The target is a ShKT domain-containing protein from Durocryptodira, possibly just one domain of it.

Target sequence: MFAPSTNFLLFSFLPAAGLSNFYLSPVYAALSTDLPEVQIEITDQHNELRRLVYPTARNMLKMVWNAEAAKNAKSWAEQCIYSHSPVSRRKVGNITCGENLYYSSVPKSWSSALQGWFDERDSFTFGVEPTSSNAVTGHYTQMVWYKSYEIGCSFAFCPYSALYKYYYVCHYYPAGNVVGSTTTPYKKGDPCGDCPDACDNVLCTNPCKYEDTYANCGQLKKQYTCKHPFVLKYCTGSCQCTTEIQ

Starting minibinder: MARRRRYYRAVVLADEDGKLKLMDTRRYEDEDSLEEADEDESASDATIKRRVRRIIEEWLEENEPDYELISLKFVKSERQDGKYRLYTFNFIAE

Structure prediction before any mutation:
């Protein structure tokens, strides 16, 4: 599998698409998120870490793999641009995904990359704004964002980067880290307190799969009901979901 | 510590009777993240803007009591479902 051509001295005319593609090595192939076992590793690790939050969460949703989010993550990772993607590049349907980025000078397992994001919890205090402007906790808060119930990730080898050639991108559906709410990524309380009939070992299994367009949709539903055409059209989560996590 | 400015987009519904209701107040990191304001405000928009100002001031008293409205700018209006009009505003509180 890694028996290279014996004629490397003749490779001055190598096709750009062929032998210049070092991410075909066994190490790079083992990180591919096209592999079901890698998808399972990423998803199960997220769920394990979401079970371990302190304080405990009453509304933490269990994540499952999202292939479209992963396809978007792959498209971005392959650009080898070490910054957040534009919102337009990380939509699944009309819903924006959140984004975690990791880049490294050496290949890391997915579990190691995920643990690196989670360890930002060392600088995080639930409900308290950080006292240092240098505290970085946004990867952690996205990982444990209660409402993000689907995940899709990709790995890319970026051979032209001077230092960091190993690039990991995860997209979270729906996006977490809502401005003004990042210190409360979930509701604290007894595990599954908001989902007593839909609990899988600490995690809720009943996401509302519809989104409200407006923040006050609860008030609109109370005032006009879901018989009102505007409420029905723009407050789909409030109208379709009763016991589901929103 | 010095208070920091907060940047919001407000969406206001005018129903078929002309009653205004605040639909959304989304917070943004900075002014550059806000949708660009429309400089072509009409005189009738000024009447709506005055009514919206009161609505937003009431919202701030209830939700952000340490902040006062310092800027309110019209962004757009859109007809919805033939009966309703949505108004979008940017506002800044400090």
């Amino acid at each position: 599998m890694f028996a290279p051509s014996t004629n490397f001295l003749l490779f001055s005319f190598l096709p750009a698409a062929g032998l210049s593609n070092f991410y075909l090595s066994p190490v790079y192939a083992a990180l591919s998120t096209d592999l079901p076992e890698v998808q399972i590793e990423i998803t199960d690790q997220h769920n394990e870490l979401r079970r371990l939050v302190y304080p405990t969460a009453r509304n933490m949703l269990k994540m499952v793999w999202n292939a479209e989010a992963a396809k978007n993550a792959k498209s971005w990772a392959e650009q080898c641009i070490y910054s957040h993607s534009p919102v337009s590049r990380r939509k699944v349907g009309n819903i924006t995904c959140g984004e975690n980025l990791y880049y490294s000078s050496v290949p890391k397992s997915w579990s190691s990359a995920l643990q690196g994001w989670f360890d930002e919890r060392d600088s995080f205090t639930f409900g308290v704004e950080p006292t240092s402007s240098n505290a970085v906790t946004g990867h952690y808060t996205q990982m444990v964002w209660y409402k993000s119930y689907e995940i899709g990730c990709s790995f890319a080898f970026c051979p032209y980067s001077a230092l960091y050639k190993y690039y990991y991108v995860c997209h979270y559906y729906p996006a977490g880290n809502v401005v003004g709410s990042t210190t409360t990524p979930y509701k604290k309380g007894d595990p599954c307190g908001d989902c007593p009939d839909a609990c899988d070992n600490v995690l809720c299994t009943n996401p509302c799969k519809y989104e409200d367009t407006y923040a006050n949709c609860g008030q609109l539903k109370k005032q006009y009901t879901c018989k009102h055409p505007f409420v029905l059209k723009y407050c789909t989560g409030s109208c379709q979901c009763t016991t589901e996590i929103q | 510590m010095a208070r920091r400015r907060r940047y919001y987009r407000a969406v206001v519904l005018a129903d078929e009777d002309g009653k205004l209701k605040l639909m959304d107040t989304r917070r943004y990191e900075d002014e550059d993240s806000l949708e660009e304001a429309d400089e072509d405000e009409s005189a009738s928009d000024a009447t709506i803007k005055r009514r919206v100002r009161r609505i937003i001031e009431e919202w701030l008293e209830e939700n952000e009591p340490d902040y006062e409205l310092i800027s309110l700018k019209f962004v757009k209006s859109e007809r919805q479902d033939g009966k309703y009009r949505l108004y979008t505003f940017n506002f800044i509180a400090e």

Every structure and binding outcome here is computed; nothing was measured.

The first trial is L22F/M23R/R27M, all on the binder's second strand. Leu22 hydrogen-bonds through its backbone to the target's Asn216. Met23 pairs its backbone with target Ala215 and Asn216 and rests against Tyr214, Leu220 and Phe230, while Arg27 lies on target Val179. The resulting binder is predicted to be a weaker hit than the starting design, which remains the current lead. No reliable bound structure emerges. Putting a charge among Met23's hydrophobic neighbors is a plausible cause, but the three substitutions can't be separated here.

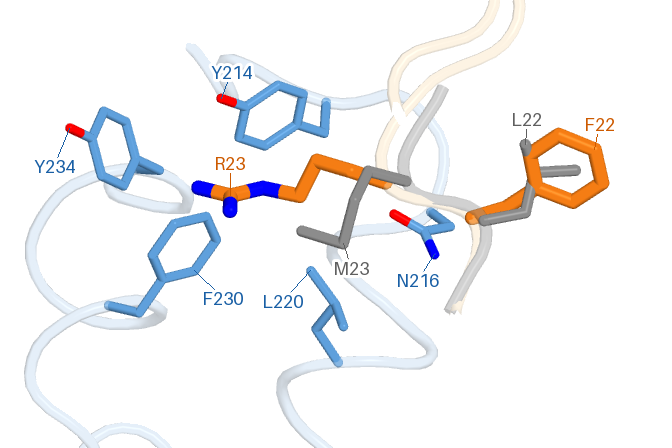
M23R and L22F laid onto the earlier pose near Tyr214, Asn216, Leu220, Phe230 and Tyr234, with old side chains gray, new ones orange and target residues blue. These views use one predicted model apiece and draw its polar contacts as dashes; only those that persist from model to model count as bonds in the text.

Next comes L13M/T25S. Leu13, on the first strand, leans on target Phe230, and Thr25, on the second, has no consistent partner. This variant's predicted affinity rises above the current lead's, and both substitutions carry forward. Met13 still meets Phe230, and Ser25 stays unengaged. Flexible methionine may fit the aromatic ring better, though the contacts don't show which change helps.

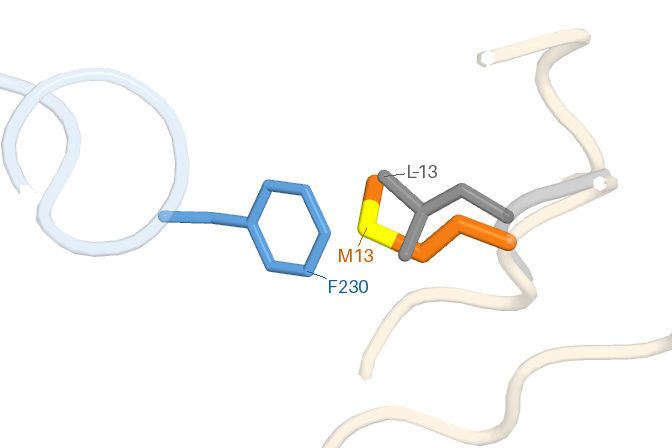
L13M beside target Phe230.

In V11I/K19E/K21I, first-strand Val11 starts against target Tyr214. On the second strand, Lys19 has no lasting contact, while Lys21 rests on target Leu220 and hydrogen-bonds to Gln223. My read of the prediction is a gain in affinity, and this becomes the current lead. Ile11 keeps Tyr214, Ile21 settles against target Tyr224, and Glu19 grazes that same ring. The binder's Ser25 also gains a hydrogen bond to Asn216. More hydrophobic surface against the tyrosines could explain the gain, but the credit belongs to the set.

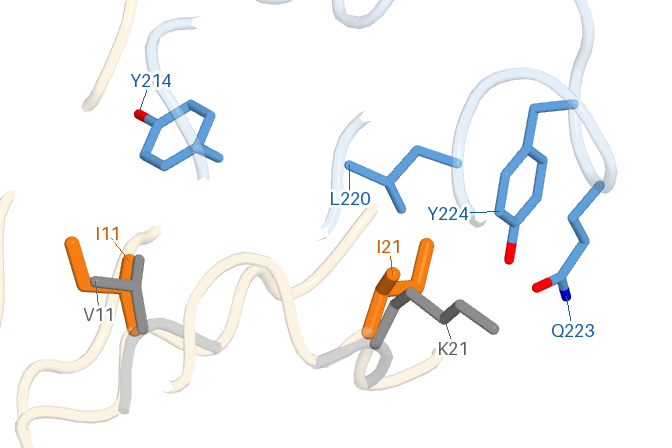
K21I and V11I with target Tyr214, Leu220, Gln223 and Tyr224.

Y28V shrinks a loop tyrosine that only brushes target Val179. The binder comes out as a comparable hit in the prediction, so the current lead stays. Val28 brushes Val179 too, and the binder's Arg26 picks up contact with target Ala215. The ring apparently contributes little.

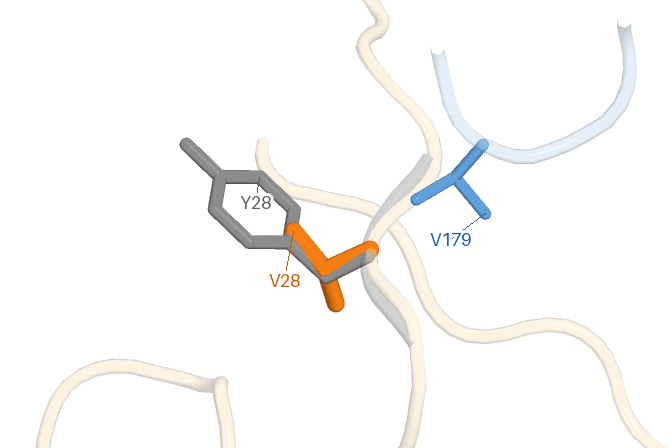
Y28V near target Val179.

I11V/L22Q/R27W alters Ile11 on target Tyr214, Leu22 with its backbone bond to Asn216, and Arg27, which now lies across target Val179 and Gly180. Predicted affinity sinks far below the current lead's, and the model can't place the binder with any certainty. Valine already worked at 11 in the starting design, so suspicion falls more on the polar Gln22 or the bulky Trp27.

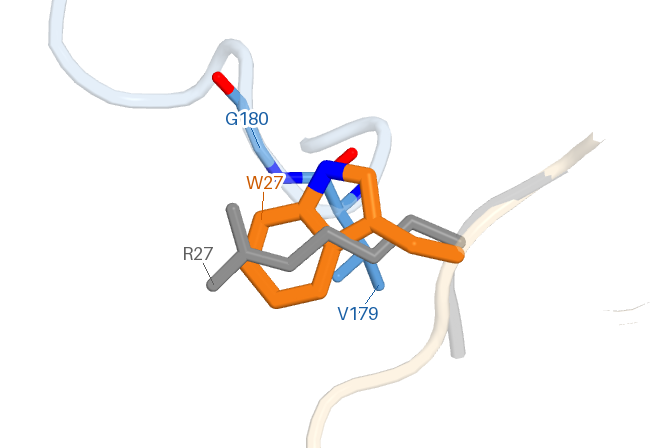
R27W laid onto the earlier pose, next to target Val179 and Gly180.

M13W/Q80Y brings in two aromatics. Met13 sits on target Phe230, and Gln80, on the third strand, both lies against and hydrogen-bonds to target Tyr234. The model points to a loss in affinity. Trp13 still reaches Phe230, but Tyr80 scarcely meets Tyr234, and the binder's Asp81 loses its own hydrogen bond to that residue. The larger rings may disturb the polar contacts around Tyr234, though either substitution could be responsible.

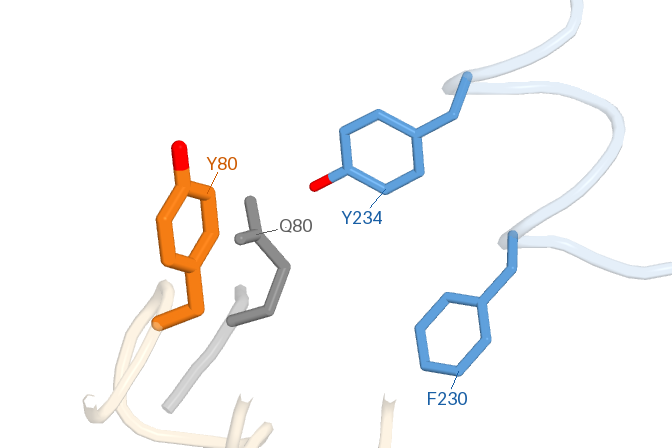
Q80Y with target Phe230 and Tyr234.

Now L22Q is tried alone, at a residue whose only hold on the target is the backbone bond to Asn216. This binder is predicted to be a far weaker hit than the current lead, with no dependable bound structure, so L22Q could account for the I11V/L22Q/R27W result by itself. Glutamine has the same backbone atoms to offer, which points to the side chain. Leucine probably anchors the strand in the binder's own core, holding it where the target can pair with it.

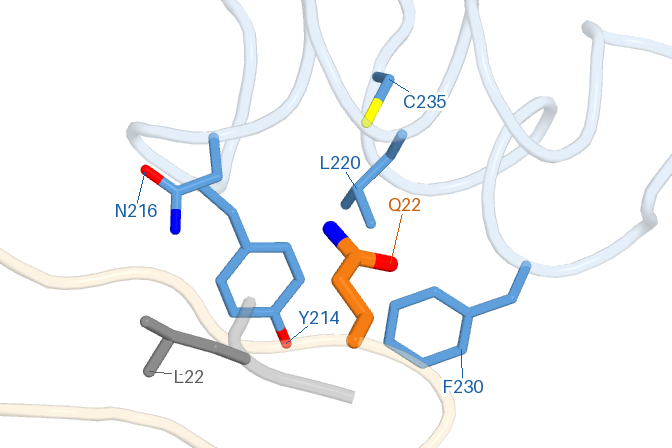
L22Q laid onto the earlier pose, with target Tyr214, Asn216, Leu220, Phe230 and Cys235.

D24I replaces a second-strand aspartate that touches target Tyr214 and Ala215 and hydrogen-bonds to Ala215's backbone. The variant's computed affinity falls below the current lead's. Ile24 makes backbone bonds to Ala215 and Asn216, and elsewhere the binder's Trp59 and Asn63 reach target Gln219 while Leu86 meets Phe230. However, Met23 loses Leu220 and its backbone pairing with Asn216, and Ser25 loses its bond to Asn216. The strand seems to shift without the aspartate, and the new contacts don't make up for it.

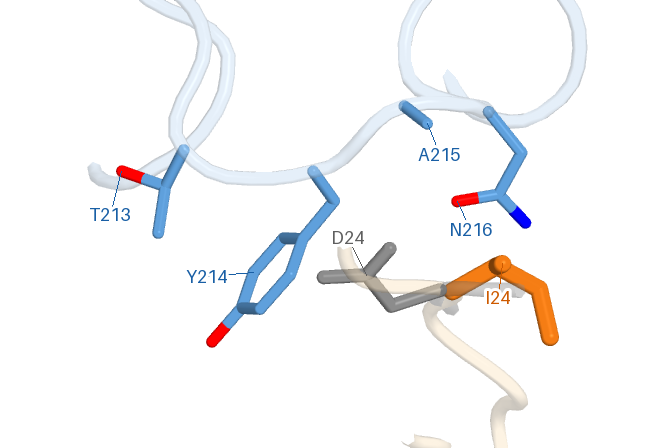
D24I alongside target Thr213, Tyr214, Ala215 and Asn216.

D24Q/R27E changes that same aspartate and reverses the charge of the arginine lying on target Val179 and Gly180. I read the prediction as a large loss in affinity. Gln24 touches Ala215 without the hydrogen bond, Glu27 keeps only Val179, and Ser25 again lets go of Asn216. This fits a need for aspartate's short reach at 24, although the charge reversal may matter as much.

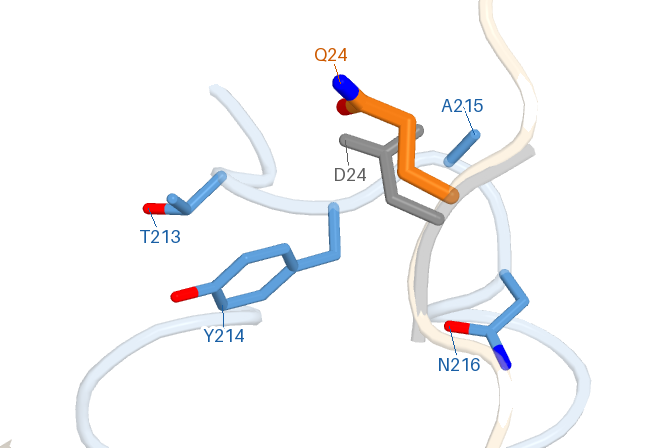
D24Q alongside target Thr213, Tyr214, Ala215 and Asn216.

L86K puts a charge on the fourth strand, where leucine makes only glancing contact with target Tyr214 and Phe230. The binder is predicted to be a far stronger hit, and it takes over as the current lead. Lys86 itself merely skims Tyr214. The gains appear elsewhere: the binder's Met13 reaches target Tyr234, and its Asp15 meets Phe230 and hydrogen-bonds to His228. Lysine may let the sheet seat itself better, but its own contacts don't explain so large an effect.

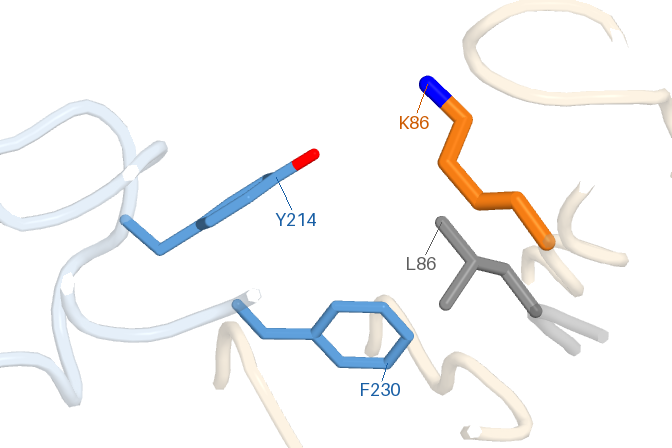
L86K near target Tyr214 and Phe230.

M23H/D24E/K86I changes that lightly touching lysine and two central residues. Met23 now nestles among target Tyr214, Leu220, Phe230 and Tyr234, and Asp24 touches Tyr214 and bonds to Ala215's backbone. Predicted affinity drops far below the current lead's, and no convincing complex forms. Each change is suspect: histidine brings polarity into a hydrophobic patch, glutamate lengthens the aspartate, and isoleucine removes the helpful lysine.

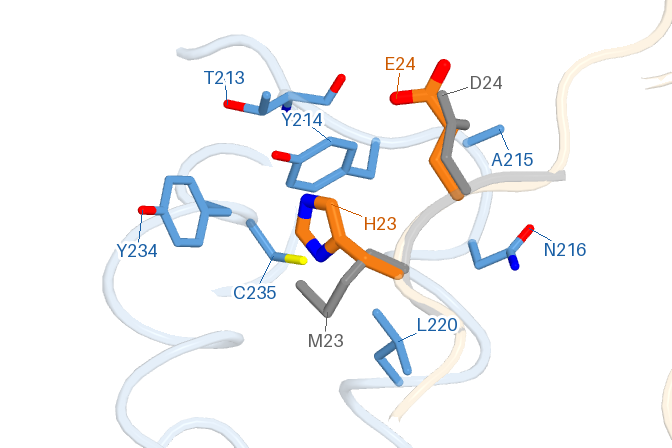
M23H and D24E laid onto the earlier pose, with target Thr213, Tyr214, Ala215, Asn216, Leu220, Tyr234 and Cys235.

L22F returns on its own, enlarging the leucine whose backbone bonds to target Asn216. The prediction suggests no real difference, and the current lead keeps its leucine. Phe22 preserves the bond. The binder's Ser25 loses a backbone bond to Asn216, while its Asp81 gains contact with target Lys233. Another large hydrophobic residue can apparently serve here, making M23R or R27M the likelier problem in the first trial.

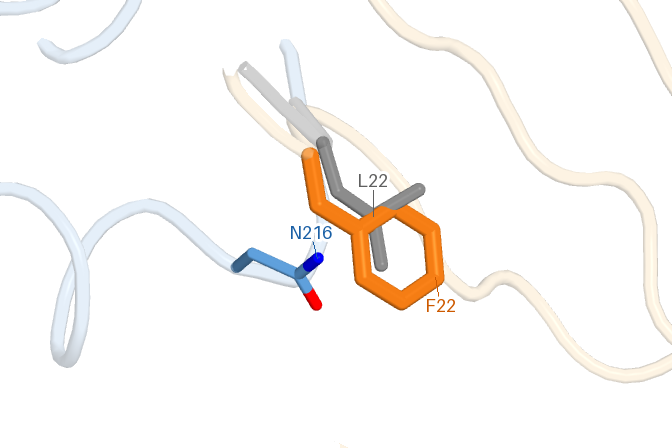
L22F beside target Asn216.

R26K/E29Q/Y84Q combines two peripheral changes with one on the fourth strand. Arg26 skims target Thr213, Tyr214 and Ala215, loop residue Glu29 grazes Val179, and Tyr84 rests on Phe230. This binder is modelled as a weaker hit than the current lead. Lys26 drifts out of contact, Gln29 still grazes Val179, and Gln84 stays on Phe230. The binder also loses Asp15's bond to His228, Glu19's packing on Tyr224 and Ser25's backbone bond to Asn216. Removing an aromatic partner for Phe230 may loosen the fit, though Y84Q isn't tested alone.

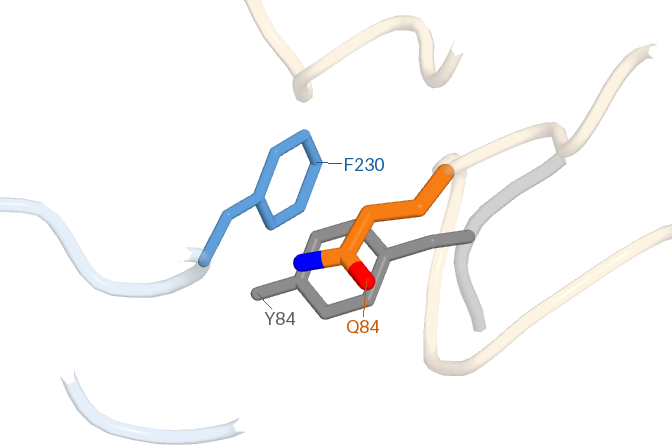
Y84Q beside target Phe230.

In A14R/E62D, first-strand Ala14 is just within reach of target Phe230, and Glu62, on the binder's helix, has no regular target contact. Predicted affinity stays about level with the current lead's, so neither substitution is kept. Arg14 and Asp62 are as uninvolved as their predecessors, and the binder's Asp81 gains contact with Lys233. Both side chains probably lie outside the working interface.

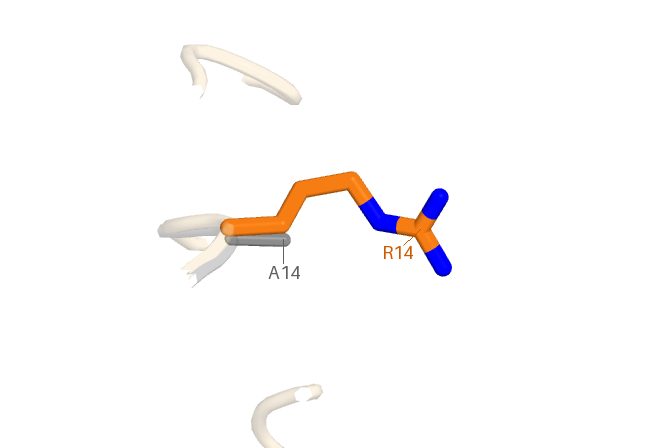
A14R, with no target residue close enough to be drawn.

L22A trims the leucine behind the backbone bond to target Asn216 down to a methyl group. My read of the model is a large loss in affinity. Ala22 now touches target Tyr214 and Phe230, while the backbone of the binder's Ile21 bonds to Asn216. Ile11 leaves Tyr214, Met13 trades Tyr234 for Tyr214, and Asp15 loses His228. The strand appears to have slipped along the target. With leucine and phenylalanine tolerated, but glutamine and alanine not, position 22 seems to need both bulk and hydrophobicity.

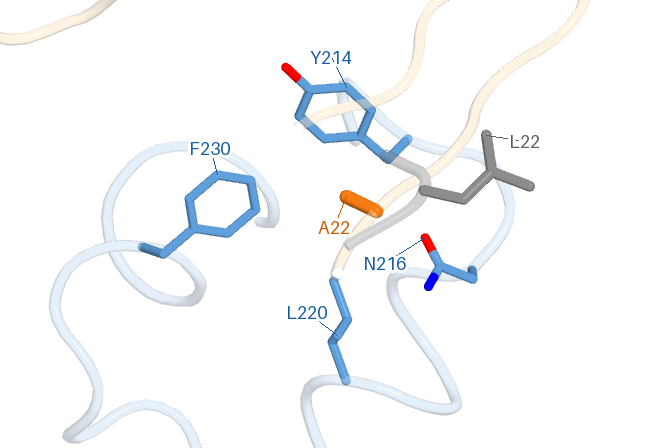
L22A with target Tyr214, Asn216, Leu220 and Phe230.

E19L/R27L/Y28W alters both ends of the second strand. Glu19 now rests on and hydrogen-bonds to target Tyr224, Arg27 covers Val179 and Gly180, and Tyr28 brushes Val179. The binder is predicted to be a far weaker hit than the current lead. Leu19 and Trp28 find no stable partners, and Leu27 retains only Val179. The binder's Gln80 also releases Tyr234, and Ser25 loses its backbone bond to Asn216. Added hydrophobicity seems unhelpful at these edges, though no single substitution can be blamed.

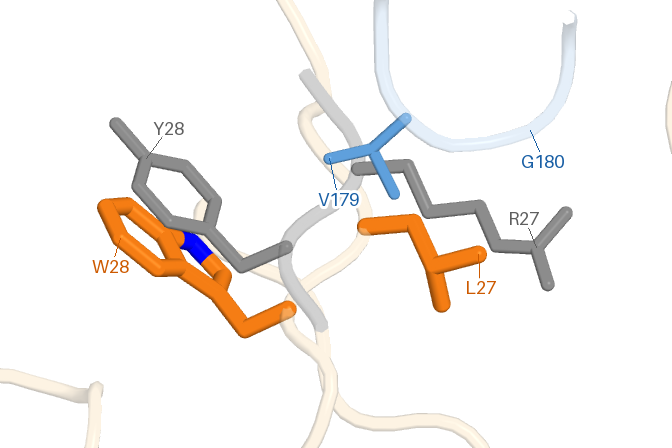
R27L and Y28W near target Val179 and Gly180.

E19H changes only the glutamate that packs and bonds with target Tyr224. Computed affinity holds roughly level, and the current lead is unchanged. His19 makes no persistent contact, so the Tyr224 bond looks dispensable. That hints that the previous trial suffered more from its changes at 27 or 28.

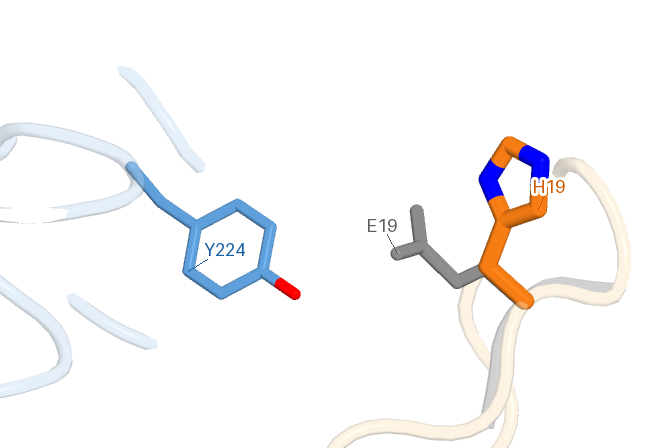
E19H near target Tyr224.

M23D/R26K/Q80E changes Met23 in the target's hydrophobic patch, Arg26 at the fringe of target residues 213 to 215, and Gln80, which bonds to Tyr234. The prediction reads as a large loss in affinity, with no trustworthy bound structure. Burying aspartate among Tyr214, Leu220, Phe230 and Tyr234 is a likely cause. It echoes the arginine and histidine variants at 23, though each came with other substitutions.

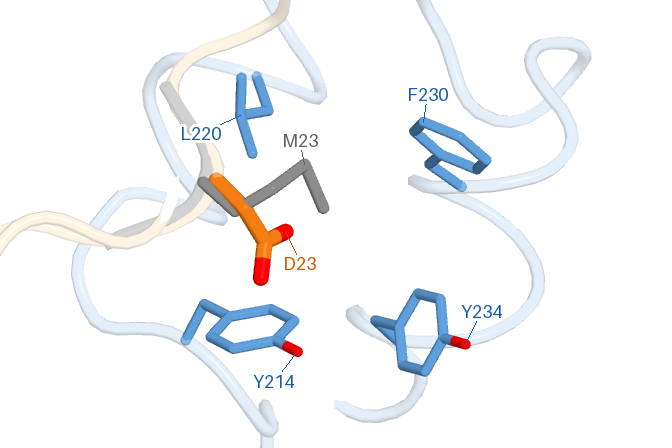
M23D laid onto the earlier pose, among target Tyr214, Leu220, Phe230 and Tyr234.

The best design overall is the one reached with L86K. It carries V11I/L13M/K19E/K21I/T25S/L86K and is predicted to bind far better than the start, with a confidently modelled interface.

Final sequence: MARRRRYYRAIVMADEDGELILMDSRRYEDEDSLEEADEDESASDATIKRRVRRIIEEWLEENEPDYELISLKFVKSERQDGKYRKYTFNFIAE

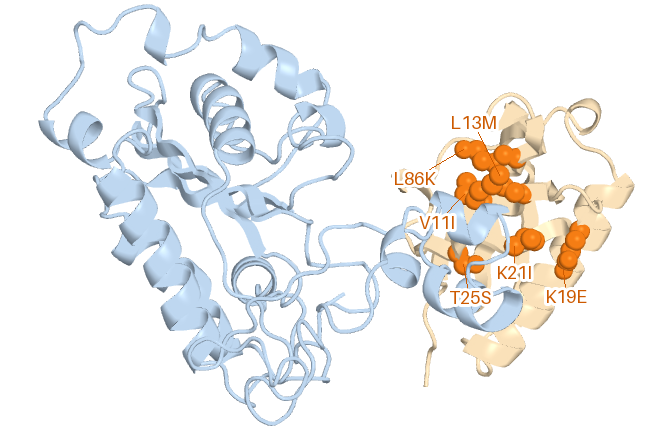
The final complex, with the target pale blue, the binder pale orange and side chains that differ from the start as orange spheres.

The predictions favor a binder that lays its second strand along target Ala215 and Asn216 and covers the neighboring hydrophobic patch. Met23 sits at the center, against target Tyr214, Leu220, Phe230 and Tyr234. Around it, the binder's Ile11 meets Tyr214, Met13 and Tyr84 meet Phe230, and Ile21 reaches Tyr224, His228 and Phe230. Strand pairing appears to depend on a large hydrophobic residue at 22 and a short aspartate at 24, with Ser25 adding bonds to Asn216.

Polar contacts line the rim: binder Asp15 with target His228, Trp59 and Asn63 with Gln219, Gln80 and Asp81 with Tyr234, and Asp81 in a salt bridge with Lys233. Lysine is strongly favored over leucine at 86, despite its slight contact. Arg27 is worth keeping over Val179 and Gly180, though it was never changed alone.

Binder positions 14, 19, 28 and 62 tolerate at least some change. The predictions argue against small or polar residues at 22, replacing Asp24 and, on the evidence of combined substitutions, polar or charged residues at 23 and large aromatics at 13 and 80 together.